The target is a heavy metal transporter from a Chloroflexota bacterium.

Target sequence: MASKTLKVPNISCEHCITTIKREVRALPGVSGVEGVVDSQEVTVVNDGEKTLEKAIETLKEIGYPPAE

Starting binder sequence: GPGFKIELDGQLFTEEELYKEAPDIVAQAMRAFKRAKEAGYISDELVRKIKNGIRAFERAIKLTNSPEMRKHFRVPRDMLRQLLRRVERARRQ

Predicted starting complex, target first:
């Protein structure tokens, strides 16, 4: 399992994190999602680069595109 | 206690409920647009629902007495405004 932390500038409150967790945790190959409001970061625990790419695509689809 | 309520799509929201639901409201609109693009058809109903969401957040911004909550409502309003521009552009193509 790999872990990637992403900067997500549209995170503005804990309810953003709740939505992100639900949407990204639903993806096959994602085993963990955590977020921090103050730093606007999301950490995705995943089984490989294809899964991470899908997680990033999902974040973009729901209005939370990562910065890098 | 007394407070305002905002109507959105036939449902009444307190300030706190609207704040809690705002990320889901935006996410649902974003996904609806993706599905509409994939189907090759963007309905008047989708445009209307996005506009209604914008209006709900605009009313919450006007009505709240909390500078903090005003900041929180500006984010989803602006996200939906950006989405609306994308939707309207896509309809012309």
């Amino acid at each position: 399992m790999a872990s990637k932390t992403l900067k997500v500038p549209n995170i503005s409150c804990e309810h953003c994190i709740t939505t992100i967790k639900r949407e990204v945790r639903a993806l096959p190959g994602v085993s963990g999602v955590e977020g921090v409001v103050d730093s606007q970061e999301v950490t995705v625990v995943n089984d490989g680069e294809k899964t991470l790419e899908k997680a990033i695509e999902t974040l973009k689809e729901i209005g939370y595109p990562p910065a890098e | 206690g007394p407070g305002f309520k905002i109507e959105l799509d036939g449902q009444l929201f307190t300030e706190e409920e609207l704040y809690k639901e705002a990320p889901d409201i935006v996410a649902q609109a974003m996904r609806a647009f993706k599905r509409a693009k994939e189907a090759g058809y963007i309905s008047d109903e989708l445009v209307r629902k996005i506009k209604n969401g914008i209006r709900a957040f605009e009313r919450a911004i006007k009505l709240t007495n909390s500078p903090e909550m005003r900041k929180h409502f500006r984010v989803p309003r602006d996200m939906l405004r950006q989405l609306l521009r994308r939707v309207e552009r896509a309809r012309r193509q």

All structures and binding effects described here are computed predictions, not experimental measurements.

Problem: Tell me whether Ala27Val affects how the binder binds the target.

Solution: It seems to: predicted binding improves. Both residues sit in the binder's first helix against target Ile62, and the larger valine probably covers that hydrophobic side chain better. Binder Arg31 also shifts its packing from target Ile62 to Glu61. Val27 is kept.

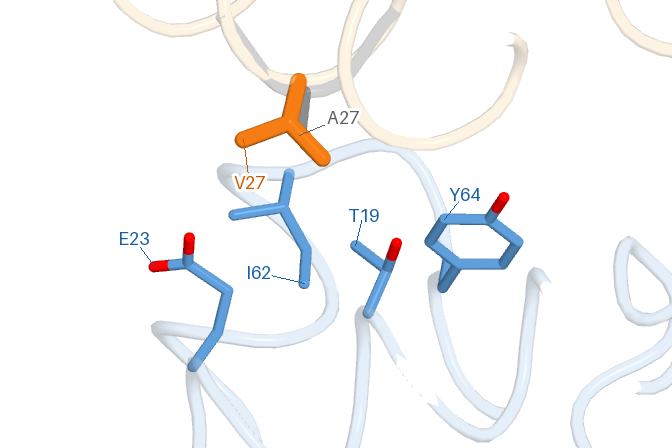
Ala27Val beside target Thr19, Glu23, Ile62 and Tyr64, with the old side chain gray, the new one orange and target residues blue. Throughout, dashed lines are the polar contacts of just the one model drawn; a bond that most other predictions lack is treated as absent in the text.

Problem: Could you say whether the binder attaches better after Arg31Leu?

Solution: No, it is predicted to attach less well. Arg31, in the first helix, forms salt bridges with target Glu23 and Glu61. Leucine trades them for contact with target Ile62, and binder Lys34 loses its own bridge to Glu61. This acidic patch seems to prefer a positive charge, and Arg31 stays.

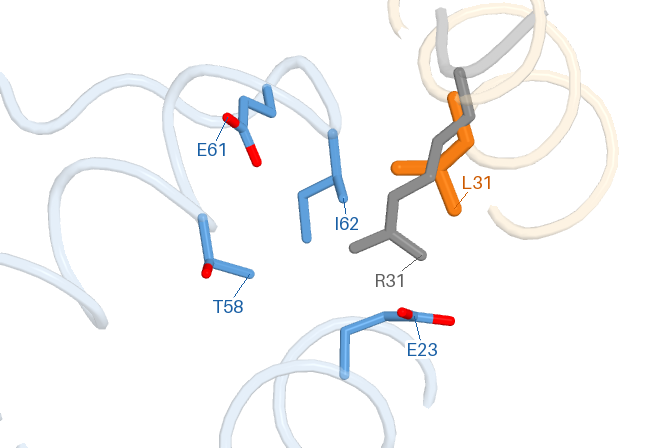
Arg31Leu beside target Glu23, Thr58, Glu61 and Ile62.

Problem: Does the Pro23Ala variant hold on to the target more tightly?

Solution: Seemingly not; its modelled grip loosens. Pro23, in the first helix, nestles against target His15, Cys16 and Thr19, whereas alanine reaches only Thr19. The proline ring probably fills a space that a methyl group cannot, and it is retained.

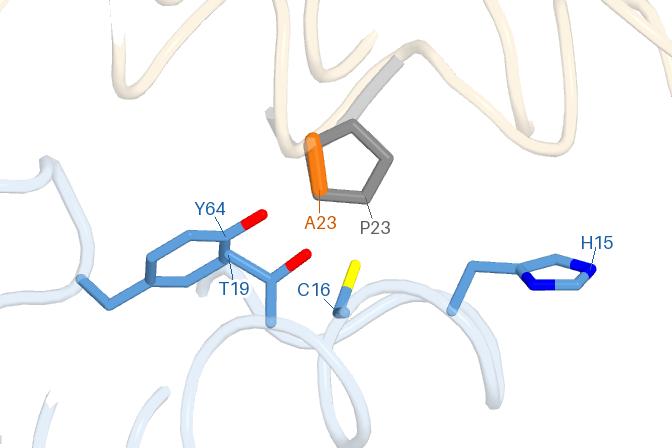
Pro23Ala beside target His15, Cys16, Thr19 and Tyr64.

Problem: Does Met30Gly make the binder–target association less stable?

Solution: Yes, the computed association becomes far less stable. From the first helix, Met30 lies against target Ile62 and Gly63, while glycine only grazes target Glu61. Removing the side chain likely costs both packing and helix stability. The change is dropped.

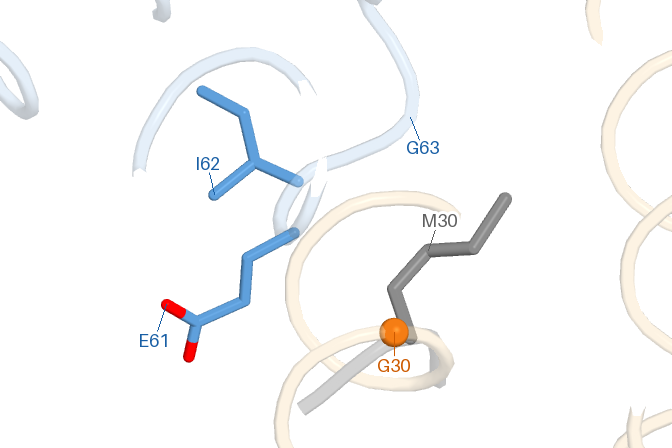
Met30Gly beside target Glu61, Ile62 and Gly63.

Problem: True or false: Arg81Lys weakens predicted binding.

Solution: False; predicted binding barely shifts. Neither residue makes lasting contact with the target from this spot in the binder's third helix, and both are positive, which may be why the swap matters so little. Arg81 stays.

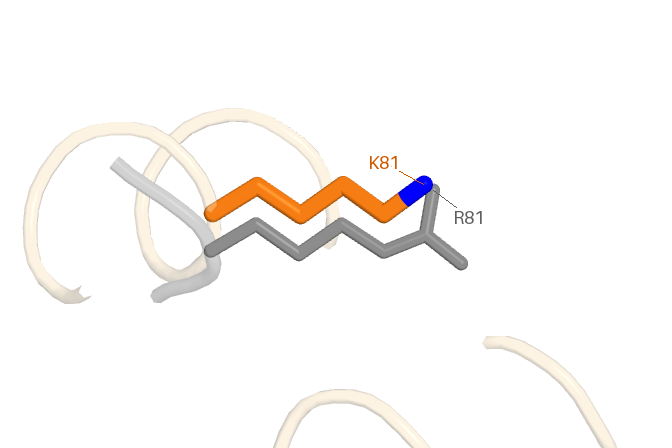
Arg81Lys, with no target residue near enough to be drawn.

Problem: Characterise the binding outcome of Met30Asn.

Solution: Predicted binding is greatly improved. Asparagine still touches target Ile62 but gives up target Gly63, as does binder Met79. These contacts do not explain the gain, though a compact polar side chain may suit the place where the target's helix gives way to a loop. Asn30 joins Val27 in the best design so far.

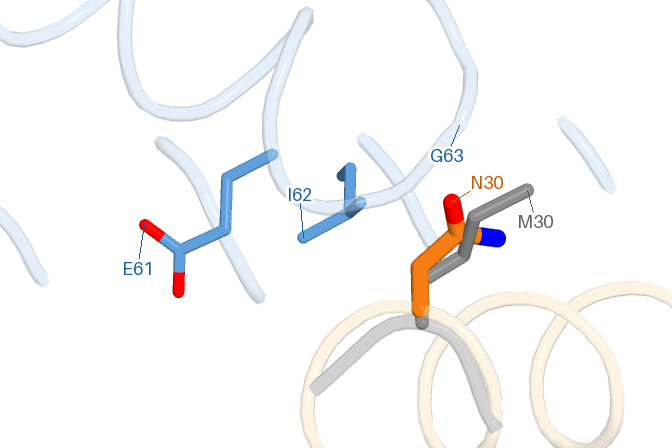
Met30Asn beside target Glu61, Ile62 and Gly63.

Problem: Tell me whether Lys34Tyr affects how the binder binds the target.

Solution: It doesn't appear to: predicted binding is about the same. Lys34, in the first helix, rests on target Glu61. Tyrosine keeps that contact and adds a hydrogen bond to it, while binder Asn30 reaches target Gly63. The extra contacts bring no clear benefit, and the change is not adopted.

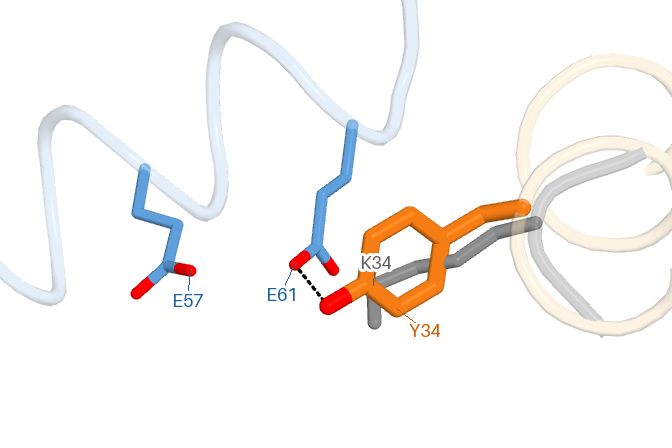
Lys34Tyr beside target Glu57 and Glu61.

Problem: Could you say whether the binder attaches better after Asn30Pro/Lys34Asn?

Solution: No, it is predicted to attach far less well. Binder Asn30 and Lys34 touch target Ile62 and Glu61 respectively, but the variant cannot be placed reliably on the target. Proline lacks the backbone hydrogen that a helix uses for bonding and may distort this one, although neither change is tested alone. Both are discarded.

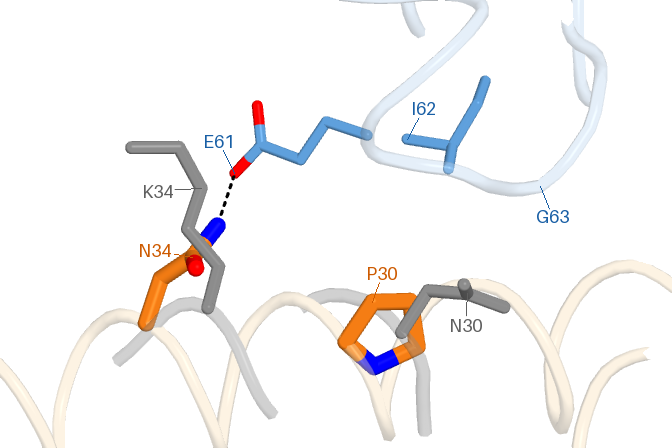
Asn30Pro/Lys34Asn with target Glu61, Ile62 and Gly63.

Problem: Does the Val27Lys/Asn30Tyr variant hold on to the target more tightly?

Solution: Seemingly not; its predicted grip loosens sharply. Both original residues lean on target Ile62, and after the changes no trustworthy bound arrangement emerges. A charge and a bulky ring may fit poorly around that hydrophobic side chain, but their effects cannot be separated. Val27 and Asn30 remain.

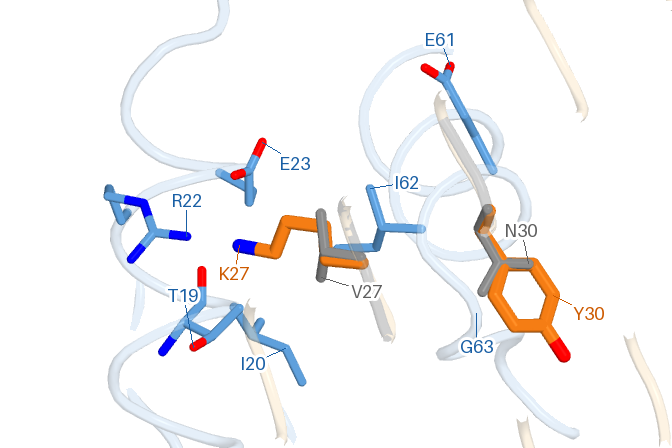
Val27Lys/Asn30Tyr laid onto the earlier design's pose, with target residues including Thr19, Glu23, Ile62 and Gly63.

Problem: Does Asn30Arg make the binder–target association less stable?

Solution: Yes, the modelled association is much less stable. Arginine keeps the contact with target Ile62, adds Gly63 and hydrogen-bonds to the backbone of target Lys60 and Glu61. In the binder's third helix, however, Val75 loses target Ser12, and Met79 exchanges target Asn10 and Tyr64 for Gly63. The long side chain may gain its local bonds at that helix's expense. Asn30 stays.

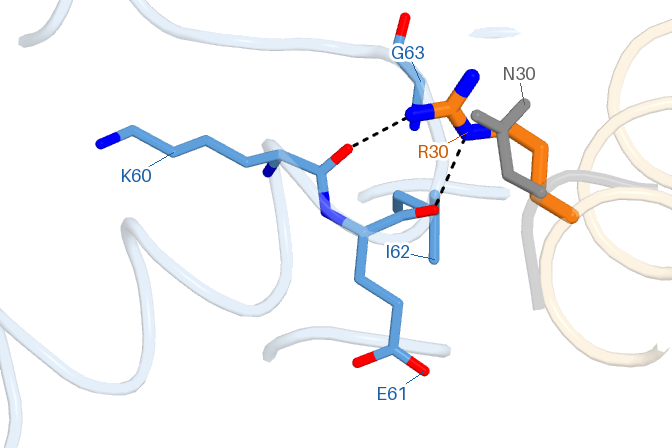
Asn30Arg beside target Lys60, Glu61, Ile62 and Gly63.

Problem: True or false: Lys20Tyr/Arg31Thr weakens predicted binding.

Solution: True, predicted binding becomes far weaker. At binder position 20, in the first helix, tyrosine touches target His15 as lysine does. Thr31 loses arginine's salt bridges to target Glu23 and Glu61 and only brushes Glu61 and Ile62, while binder Val27 gains target Thr19 and Glu23. The lost bridges may contribute, but this variant alone cannot divide the blame. Neither change is kept.

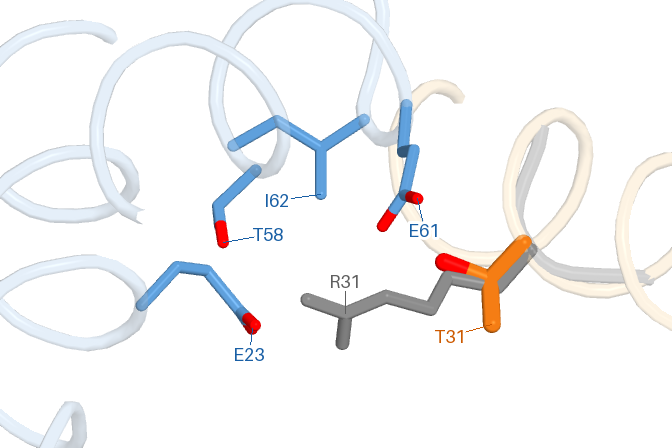
Arg31Thr beside target Glu23, Thr58, Glu61 and Ile62.

Problem: Characterise the binding outcome of Lys20Tyr alone.

Solution: Predicted binding is severely impaired. Either side chain lies against target His15, so the contacts offer no explanation. This change is enough to cause a large loss, which leaves the separate cost of Arg31Thr unknown. Lys20 stays.

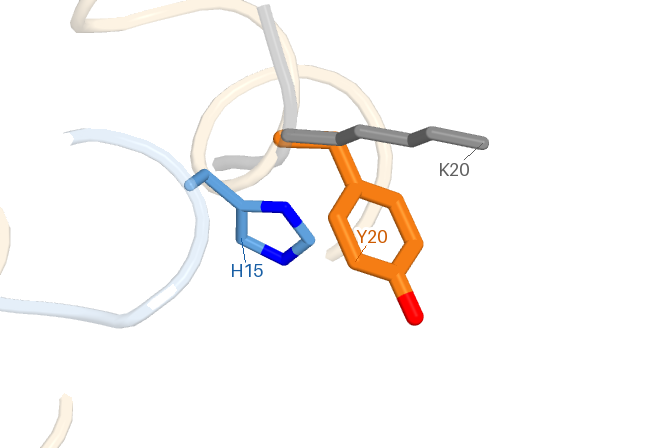
Lys20Tyr beside target His15.

Problem: Tell me whether Lys34His/Pro76Ile affects how the binder binds the target.

Solution: It seems to: computed binding improves. His34 keeps lysine's contact with target Glu61. In the third helix, Pro76 has no lasting target contact and Ile76 only skims target Tyr64. Nearby, binder His72 now hydrogen-bonds to target Ser12 and touches Cys13, and binder Val75 gains target Asn10. Replacing proline may let the helix settle against this loop, but neither change can be credited alone. Both are carried forward.

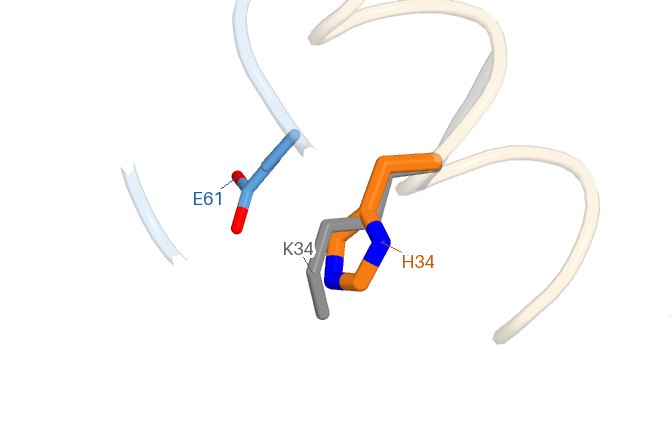
Lys34His beside target Glu61.

Problem: Could you say whether the binder attaches better after Val27Ala/Asn30Asp?

Solution: No, it is expected to attach far less well. In the best design so far, Val27 touches target Glu23 and Ile62, and Asn30 also meets Ile62. The variant docks differently, with Ala27 on target Met1 and Asp30 on target Ser31. Reduced packing and a negative charge near the target's glutamates may together disfavor the original site. The pair is dropped.

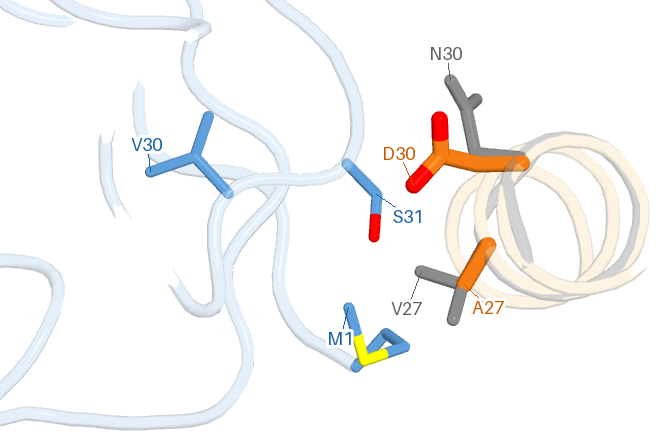
Val27Ala/Asn30Asp with the old binder laid onto the new pose, beside target Met1, Val30 and Ser31.

Problem: Does the Asn30Leu variant hold on to the target more tightly?

Solution: Seemingly not; its predicted grip loosens. Leucine touches target Ile62 just as asparagine does, while binder Arg31 loses Ile62 and binder Met79 regains target Gly63. Since leucine and asparagine are broadly similar in shape, the result suggests that the polar amide matters here. Asn30 is retained.

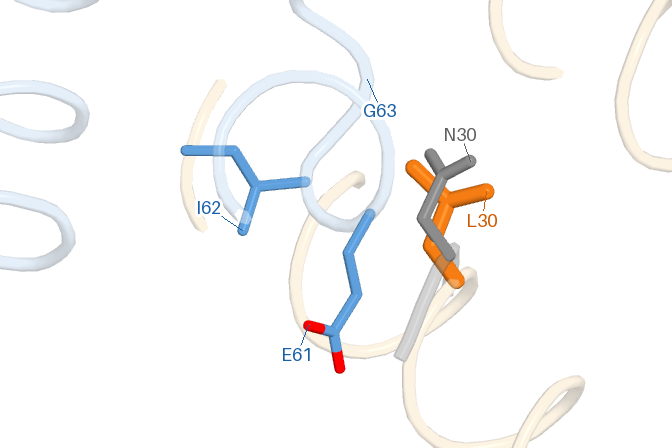
Asn30Leu beside target Glu61, Ile62 and Gly63.

Problem: Does Val75Lys make the binder–target association less stable?

Solution: No, predicted stability is about the same. From the third helix, both side chains lie against target Asn10 and Ser12. Lysine's carbon chain can probably stand in for valine, with its charge tolerated beside this polar loop. Val75 stays.

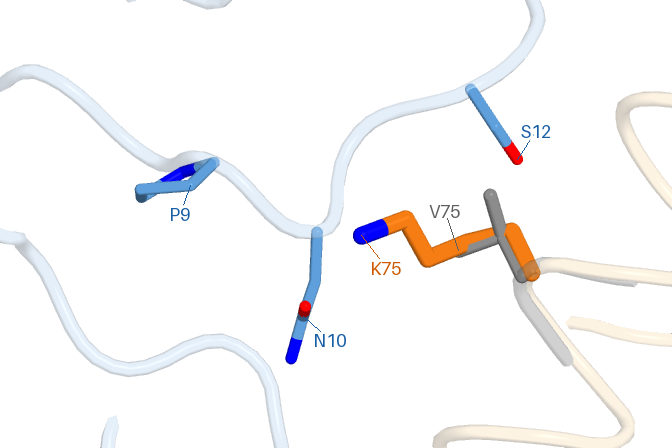
Val75Lys beside target Pro9, Asn10 and Ser12.

The best design overall carries Ala27Val/Met30Asn/Lys34His/Pro76Ile. It is predicted to bind far better than the starting design, and its interface is modelled with confidence.

Final binder sequence: GPGFKIELDGQLFTEEELYKEAPDIVVQANRAFHRAKEAGYISDELVRKIKNGIRAFERAIKLTNSPEMRKHFRVIRDMLRQLLRRVERARRQ

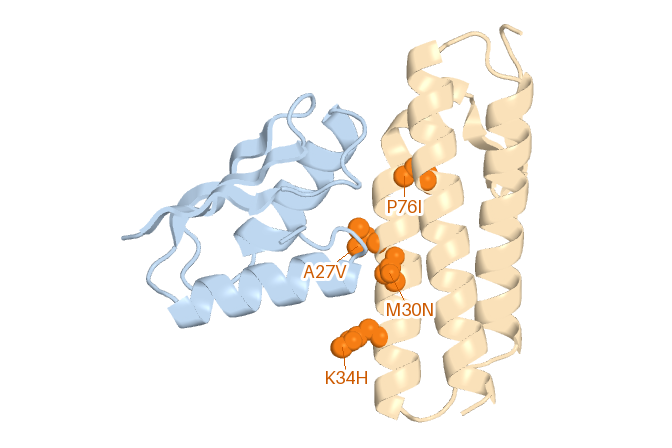
The final complex, with the target pale blue, the binder pale orange and the side chains that differ from the start as orange spheres.

Against this target, the predictions favor a binder whose first helix carries most of the interface. They prefer lysine to tyrosine at position 20 and proline to alanine at 23, both beside target His15. Around target Ile62 they favor a modest hydrophobic side chain at 27, as in valine, and a compact, neutral, polar one at 30, as in asparagine. Binder Arg31 supplies a positive charge for target Glu23 and Glu61, while position 34 accepts lysine, tyrosine or histidine. Binder Tyr19 touches target Cys13 and His15, and binder Asp24 bonds to target Thr19 and Arg22, but alternatives to these two are untested.

The favored third helix lies along the target's loops, with binder His72, Val75 and Met79 together covering target Asn10, Ser12, Cys13 and Tyr64. Position 75 tolerates lysine, and Ile76 is supported only in combination with His34. The predictions argue against glycine, arginine or a hydrophobic chain at 30 and against leucine at 31. Less certainly, because the evidence comes from paired changes, they also disfavor lysine at 27 and proline, tyrosine or aspartate at 30.